How can a binder cover an oily patch that has charged groups all around it? That is the problem posed by this site on a Rap1a immunity protein domain-containing protein from Comamonas. Its strands expose leucine, isoleucine and phenylalanine, with acids and lysines close by. The binder is a nanobody, and numbering runs sequentially along each chain, not by an antibody scheme.

Target sequence: MKTFISILMLLACGAVAAQPAPKLNERLLRAALEDSLKDADSAKFKNIRYKPSEVGLWKMCGQVNAKNGYGAYSGFERFIGFAIKNQGEPLQYLVLSIGEAAESLCAKDGLN

Starting nanobody: EVQLVESGGGLVQAGGSLRLSCVASGISYSLNYMAWYRQPPGNERDWVATILRDYTFYADSVKGRFTVSRDNAKNTLYLQMNSLEPEDTATYYCWDYPRRIWGQGTLVTVSS

The predicted pose of the binder on its target:
């Protein structure tokens, strides 16, 4: 009786199943836009879309409309950013750009 | 307390190259969520490039010419700028997304 068990270590390359994006937190998203908008507290959002990039990181595209320096809404603009949720840490949003650059980058990933 | 200090700017002829550095002083940490922005004379600050963990993203105007990278052992973020054009003239800033801090900037002037 001899059993040679070649333990073929299946490298559990955990192809980690794509995790769902975190539930949208508009307060945190407004905070992430404060450096880009005149009145981030007035911001309205629509068409928020996500694409997983890696564990805890999602590319995020959406549209934002906030009051300008005259206190008026002037229409929705595309924005691109990321949602970050690391284990044991709070949700964060990072905003890369609003406007033309965001339109281009979001279109390239089909997140219009 | 974290401070970001940019360096490596200067005067360069069109077609030339520069390498910008952004040193994060005051703590030892990974530079996982960082960006470069630039402000042309008399204009608003524009997004240039972003590094998120192992992913990099570029504005269309610099893609293929600029490369963002980091060396965590030196707490330094880099921007390699090749094939410089007069339109690249600006003050370049590094940005730390989680801490929402800017560096003081380094001036790049590209002459014809």
């Amino acid at each position: 009786m001899k059993t040679f068990i070649s333990i073929l270590m299946l490298l559990a390359c955990g192809a980690v199943a794509a995790q769902p994006a975190p539930k949208l937190n508009e307060r945190l998203l407004r905070a992430a836009l404060e450096d880009s908008l005149k009145d981030a507290d007035s911001a309205k959002f629509k068409n928020i879309r996500y694409k997983p990039s890696e564990v805890g990181l999602w590319k995020m595209c959406g549209q934002v409309n906030a009051k300008n320096g005259y206190g008026a809404y002037s229409g929705f603009e595309r924005f691109i950013g990321f949602a970050i949720k690391n284990q044991g840490e709070p949700l964060q949003y990072l905003v890369l750009s609003i406007g033309e650059a965001a339109e281009s980058l979001c279109a390239k990933d089909g997140l219009n | 307390e974290v401070q970001l200090v940019e360096s490596g700017g200067g005067l360069v002829q069109a077609g030339g190259s520069l390498r910008l550095s952004c040193v994060a002083s005051g703590i030892s940490y990974s530079l996982n969520y960082m960006a470069w922005y630039r402000q042309p004379p008399g204009n608003e600050r524009d997004w240039v490039a972003t590094i998120l963990r192992d992913y990099t993203f570029y504005a269309d105007s610099v893609k293929g010419r600029f490369t963002v990278s980091r060396d965590n052992a030196k707490n330094t973020l880099y921007l390699q700028m090749n094939s410089l054009e007069p339109e690249d003239t600006a003050t370049y800033y590094c940005w730390d997304y989680p801490r929402r801090i800017w560096g003081q900037g380094t001036l790049v002037t590209v002459s014809s």

All complexes here are predicted, and every outcome comes from scoring those models, not from measurement. Each trial mutates the current lead, the best design up to that point, and is compared with it.

## Trial 1: R100L

What does R100L do in the nanobody's CDR3 loop? Predicted binding is reduced, and the starting design stays. The arginine forms salt bridges with the target's E34 and D35 and a hydrogen bond to its A31 backbone. Leucine can do neither, which may explain the loss, though the variant has no reliable pose to inspect.

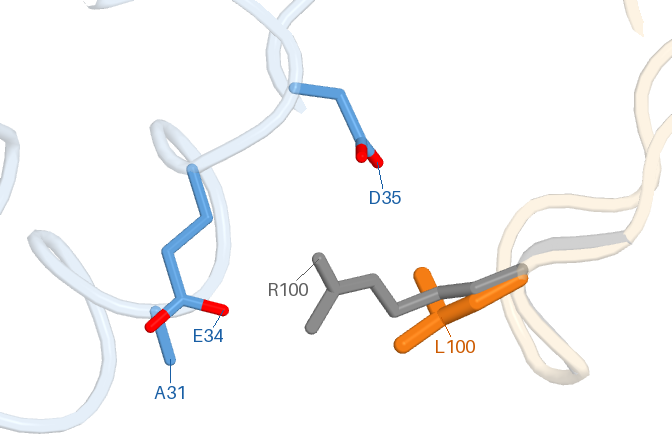
R100L, overlaid on the earlier design's pose near target A31, E34 and D35, with the old side chain gray, the new one orange and the target blue. Dashes in these pictures mark polar contacts in a single prediction; only those that persist from model to model count as bonds in the text.

## Trial 2: F57E

How does F57E in CDR2 fare? The modelled interface improves greatly, and this variant becomes the current lead. Phenylalanine lies against the target's K59, F82 and L96, whereas glutamate forms a salt bridge with K59 and touches L105. The binder's Y55 also gains a hydrogen bond to K59, while losing one to the target's S53 backbone. Giving the lysine polar partners probably accounts for the gain.

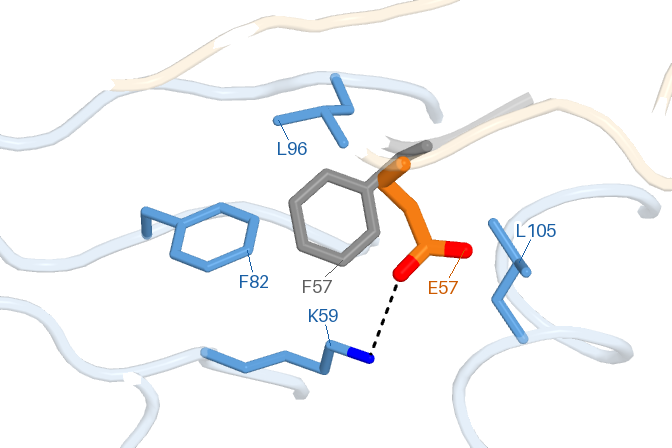
F57E with target K59, F82, L96 and L105.

## Trial 3: R53Y

What follows from R53Y in CDR2? The variant is far inferior by the score and is dropped. Arginine pairs with the target's E54 and hydrogen-bonds to its V55 backbone and N86. A neutral, rigid ring seems a poor substitute in that network, but the new pose is too uncertain to show what happens.

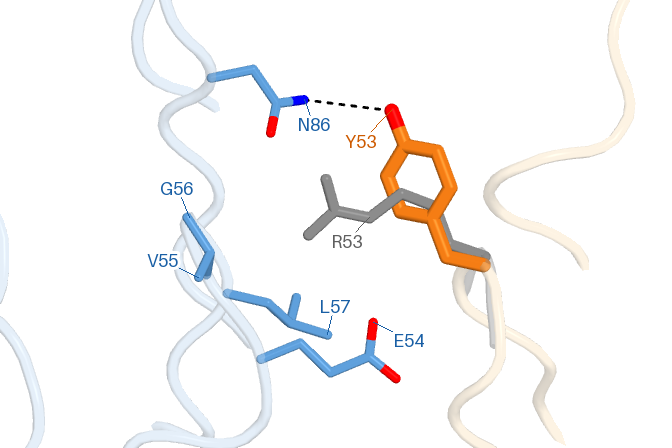
R53Y with target E54, V55, G56, L57 and N86.

## Trial 4: Y55D

What is the effect of Y55D, also in CDR2? The modelled interaction gets much weaker, so the tyrosine stays. It hydrogen-bonds to the target's K59 and rests on F82. Aspartate trades these for a hydrogen bond to target S53 and puts a negative charge near target E54, where repulsion is likely. The binder's L52 also loses some of its hydrophobic contact.

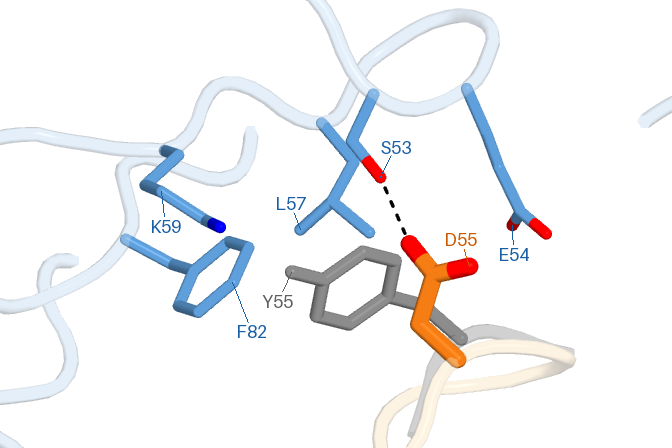
Y55D with target S53, E54, L57, K59 and F82.

## Trial 5: T50M and L52F

How do T50M and L52F work together in CDR2? The modelled interface deteriorates sharply, and neither is kept. Methionine retains threonine's contact with target L96 and adds F82, while phenylalanine meets the same target L57, F82 and L94 as leucine. The binder's W95 leaves target D35. The extra bulk may disturb the fit, but neither mutation can be singled out.

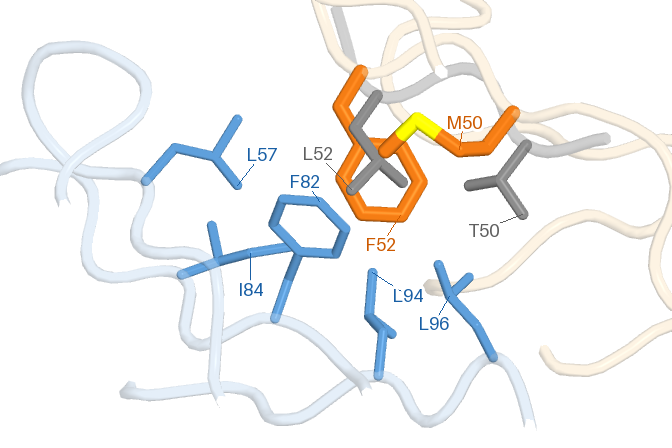
T50M and L52F with target L57, F82, I84, L94 and L96.

## Trial 6: Y33F and D54Y

What comes of Y33F in CDR1 with D54Y in CDR2? Predicted binding is greatly reduced, and the current lead stands. Phenylalanine still covers the target's I84 and L94 but lacks the hydroxyl that bonds to N86. The new tyrosine removes a negative charge near target E54, yet only grazes that residue. Either mutation could carry the cost.

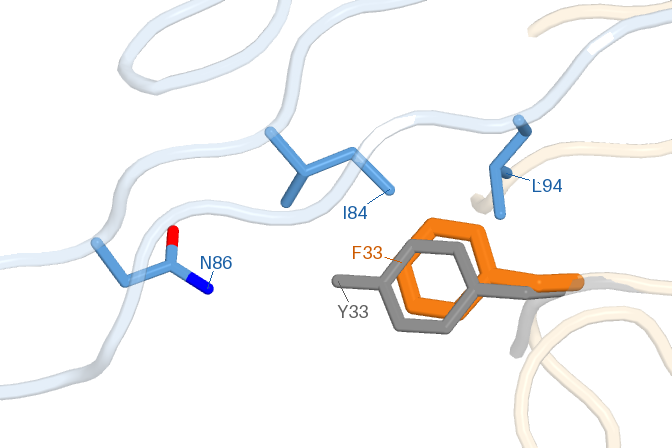
Y33F with target I84, N86 and L94.

## Trial 7: Y33F and R100K

And if Y33F is paired with R100K in CDR3? This combination is inferior by the score and is set aside. The hydrogen bond to target N86 disappears again. Lysine bonds to the target's A31 backbone in place of arginine's salt bridges with E34 and D35, and the binder's W95 loses touch with D35. This trial cannot apportion the loss.

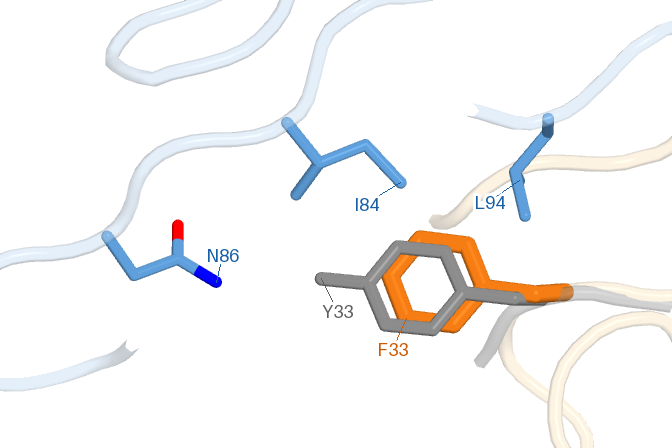
Y33F with target I84, N86 and L94.

## Trial 8: Y29P and D54S

What happens with Y29P in CDR1 and D54S in CDR2? The modelled interaction gets stronger, and both enter the current lead. Neither tyrosine nor proline at binder position 29 has a lasting contact with the target. Serine turns a likely repulsion from target E54 into a hydrogen bond, and the binder's Y55 gains a backbone hydrogen bond to the same glutamate. That makes D54S the more evident explanation, although an indirect effect of proline remains possible.

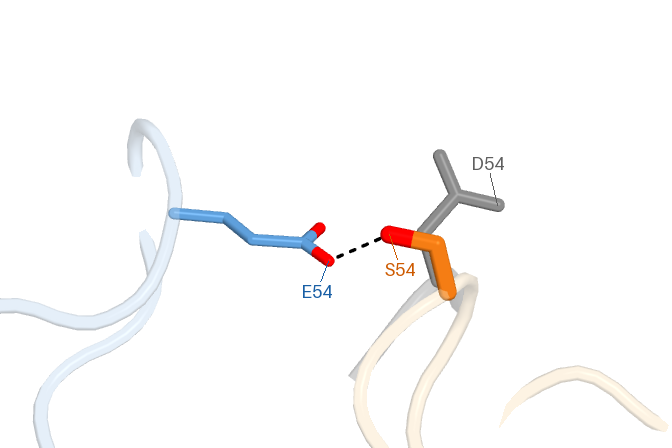
D54S with target E54.

## Trial 9: L52W and E57L

How does CDR2 respond to L52W and E57L? The modelled interface deteriorates badly, and both are discarded. Tryptophan keeps target L94 but exchanges L57 and F82 for I84 and Q92. The binder's new leucine touches target F82 and cannot form the salt bridge with K59. The whole pose shifts, taking the binder's Y33 off target I84 and L94. Added bulk and lost charge may both contribute.

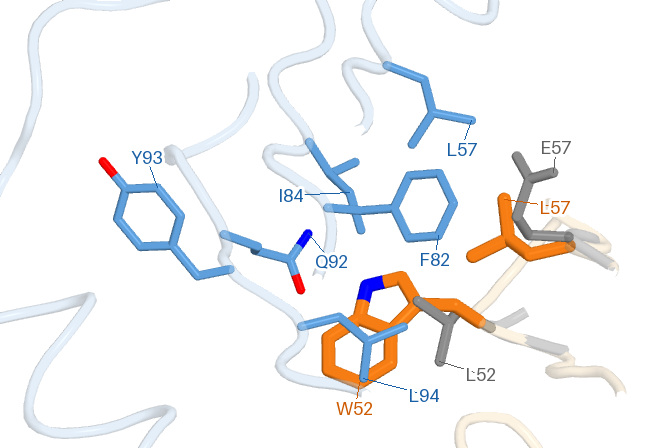
L52W and E57L, with the old binder overlaid on the new pose, near target L57, F82, I84, Q92, Y93 and L94.

## Trial 10: Y97F

What does Y97F do in CDR3? Predicted binding is essentially unchanged, and the current lead keeps its tyrosine. Both rings lie on the target's L94, and phenylalanine also reaches L96. The hydroxyl appears dispensable here, and the added contact brings no clear benefit.

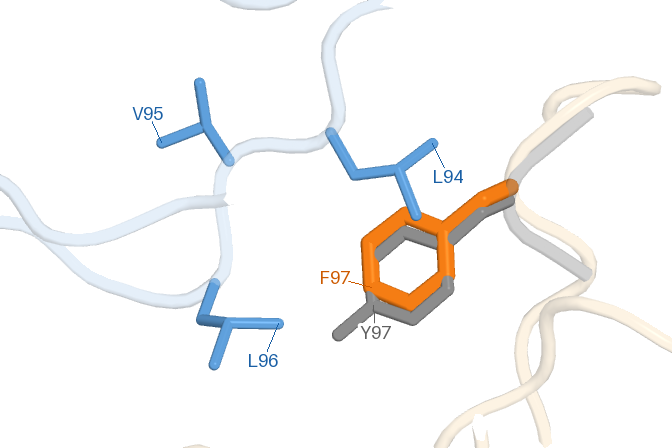
Y97F with target L94, V95 and L96.

## Trial 11: R100K

How does R100K fare alone? It is about level by the score and is not adopted. The salt bridges with target E34 and D35 give way to a hydrogen bond to the A31 backbone, and the binder's E57 loses its pairing with target K59. The contacts do not explain why this costs so little; perhaps a positive charge near the acids is enough. The result casts suspicion on Y33F in trial 7, though the current lead has changed since then.

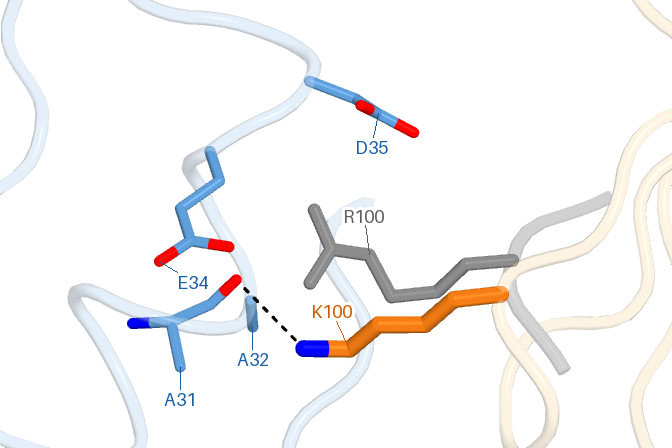
R100K with target A31, A32, E34 and D35.

## Trial 12: R100N

What about R100N at the same position? The modelled interaction gets far weaker, so arginine remains. Short, neutral asparagine hardly reaches the target's D35, and the salt bridges with E34 and D35 vanish, as does the contact between binder W95 and D35. Together with the leucine and lysine results, this suggests a need for a long, positive side chain.

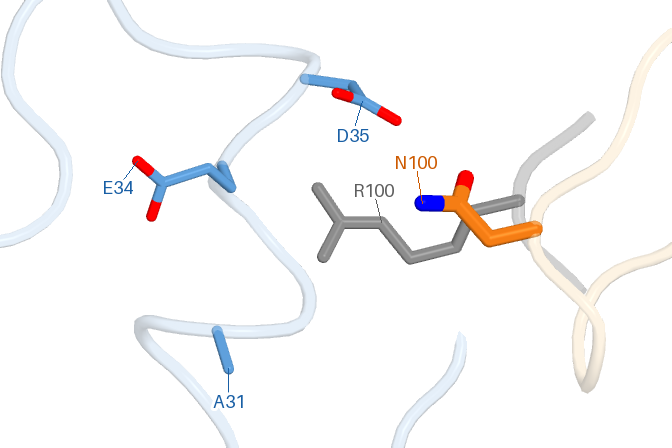
R100N with target A31, E34 and D35.

## Trial 13: Y55T

Where does Y55T take CDR2? Predicted binding is improved, and the mutation joins the current lead. Threonine gives up tyrosine's hydrogen bond to target K59 but keeps the F82 contact and the backbone bond to E54, adding hydrogen bonds to the target's S53 and E54. The binder's E57 also settles against target F82 and L96. Aspartate reaches S53 too, so threonine's advantage probably lies in offering E54 a neutral hydroxyl while still touching F82.

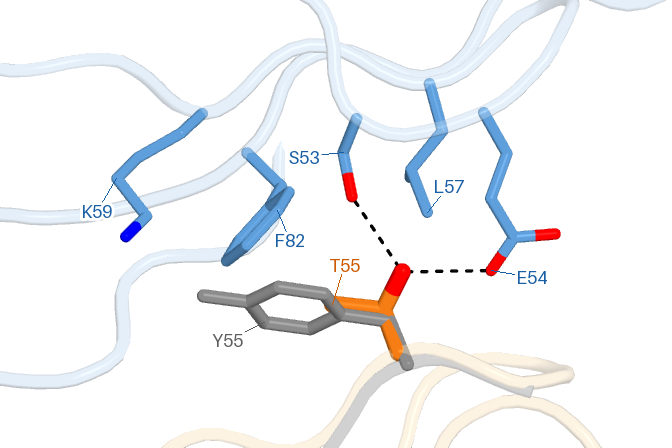
Y55T with target S53, E54, L57, K59 and F82.

## Trial 14: Y33L and E57R

What results from Y33L in CDR1 with E57R in CDR2? The pair is far inferior by the score and is not retained. Leucine meets the same target I84 and L94 as tyrosine. Arginine keeps the contacts with target F82 and L96 and finds a salt bridge with D109, but sets a positive charge beside K59, glutamate's former partner. Repulsion is a plausible cause, though losing the aromatic ring may matter too.

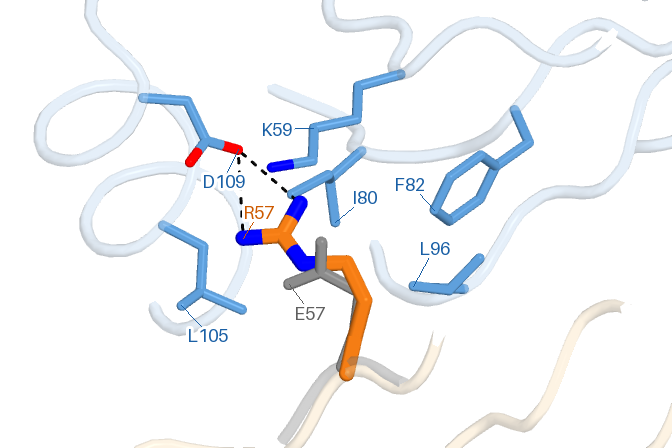
E57R with target K59, I80, F82, L96, L105 and D109.

## Trial 15: Y97I

What does Y97I do in CDR3? The modelled interface deteriorates markedly, and the tyrosine stays. Isoleucine still touches target L94, but the binder's W47, E57 and W95 lose their contacts with target S97, L96 and D35, respectively. Since phenylalanine is tolerated, a flat ring may seat the binder in a way that a branched chain cannot.

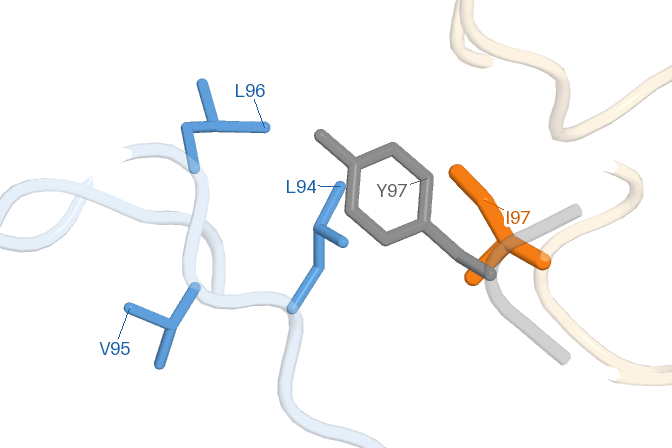
Y97I with target L94, V95 and L96.

## Trial 16: R53G

How does R53G in CDR2 compare? Predicted binding is reduced, and the current lead holds. Glycine makes no stable contact, forfeiting the salt bridge with target E54 and the hydrogen bonds to target V55 and N86. With tyrosine also unfavorable, arginine's charge and reach seem to be what this position needs.

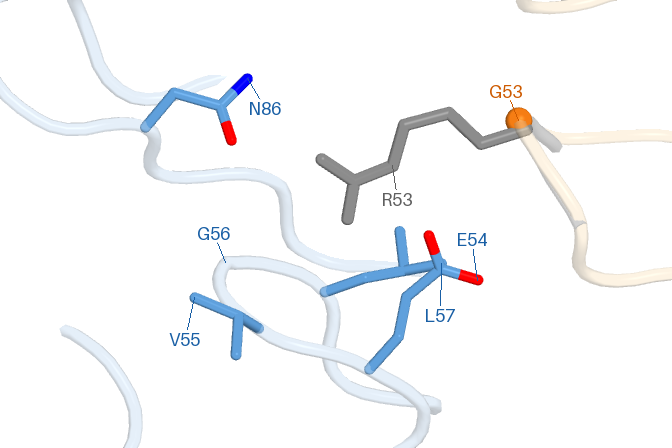
R53G with target E54, V55, G56, L57 and N86.

## Trial 17: L52F and Y97K

What happens when L52F in CDR2 accompanies Y97K in CDR3? The modelled interaction gets much weaker, and neither is carried forward. The original leucine covers target L57, F82 and L94, and the tyrosine also rests on L94. Extra bulk or a charge on this oily surface could be responsible, but no dependable pose emerges to tell them apart.

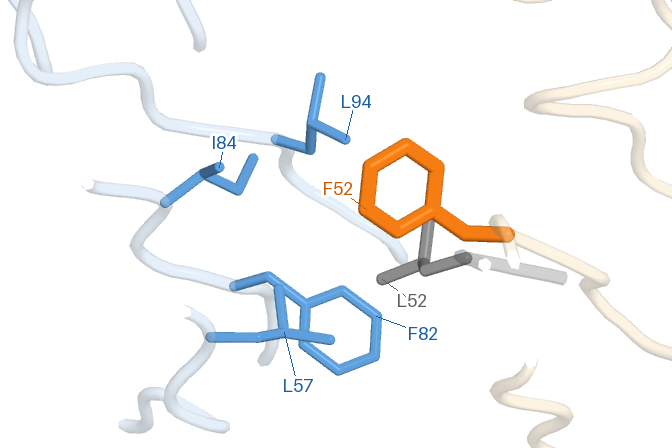
L52F with target L57, F82, I84 and L94.

## Trial 18: Y97F

What does Y97F do now that the current lead carries Y55T? Predicted binding is again about unchanged, and tyrosine is retained. Phenylalanine keeps target L94 and adds L96, while the binder's E57 loses its own L96 contact. The two rings appear interchangeable in either background.

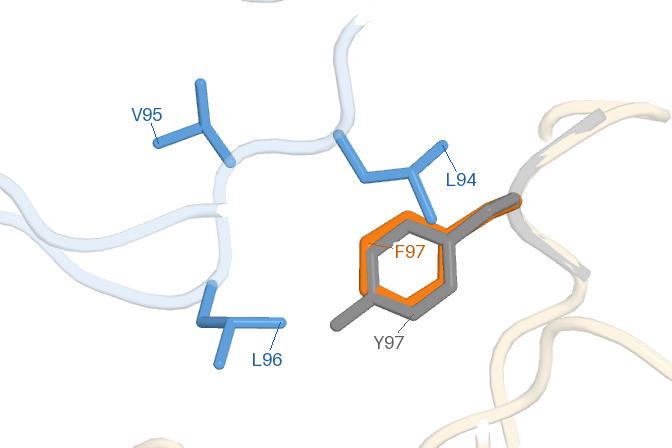
Y97F with target L94, V95 and L96.

## What the predictions favor

The best design comes from trial 13 and carries Y29P, D54S, Y55T and F57E. It is far superior to the start by the score, and its interface is predicted with confidence.

Final nanobody: EVQLVESGGGLVQAGGSLRLSCVASGISPSLNYMAWYRQPPGNERDWVATILRSTTEYADSVKGRFTVSRDNAKNTLYLQMNSLEPEDTATYYCWDYPRRIWGQGTLVTVSS

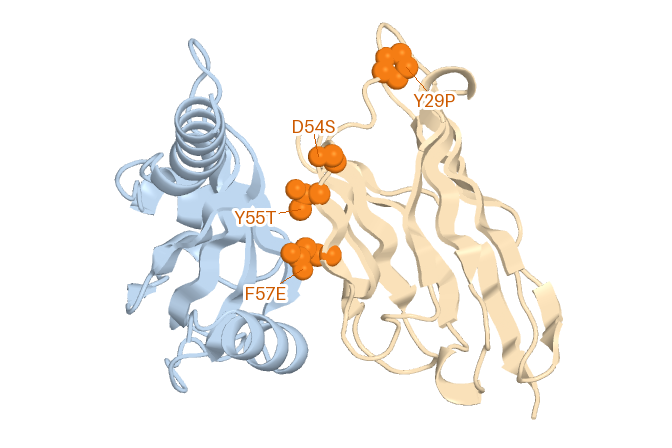
The final complex, with the target pale blue, the binder pale orange and the side chains that differ from the start as orange spheres.

The predictions favor covering the target's hydrophobic strands with the binder's Y33, T50, L52 and an aromatic ring at position 97. Larger residues at binder positions 50 and 52 and replacements for Y33 appear only in unfavorable pairs, so their individual costs are uncertain. The binder's framework Y37, W47 and D60 contact the target around L96, S97, L105 and K108, but are untested, as is its W95 against target D35.

Around that patch, the models favor matching each charge. That means glutamate at binder position 57 for target K59, arginine or lysine at 100 near target E34 and D35, and arginine at 53 for target E54. Small hydroxyl-bearing residues at binder positions 54 and 55 also suit that glutamate. The predictions argue against acids beside target E54, neutral replacements at binder positions 53 and 100, losing the ring at 97 and, more tentatively, a positive charge beside target K59.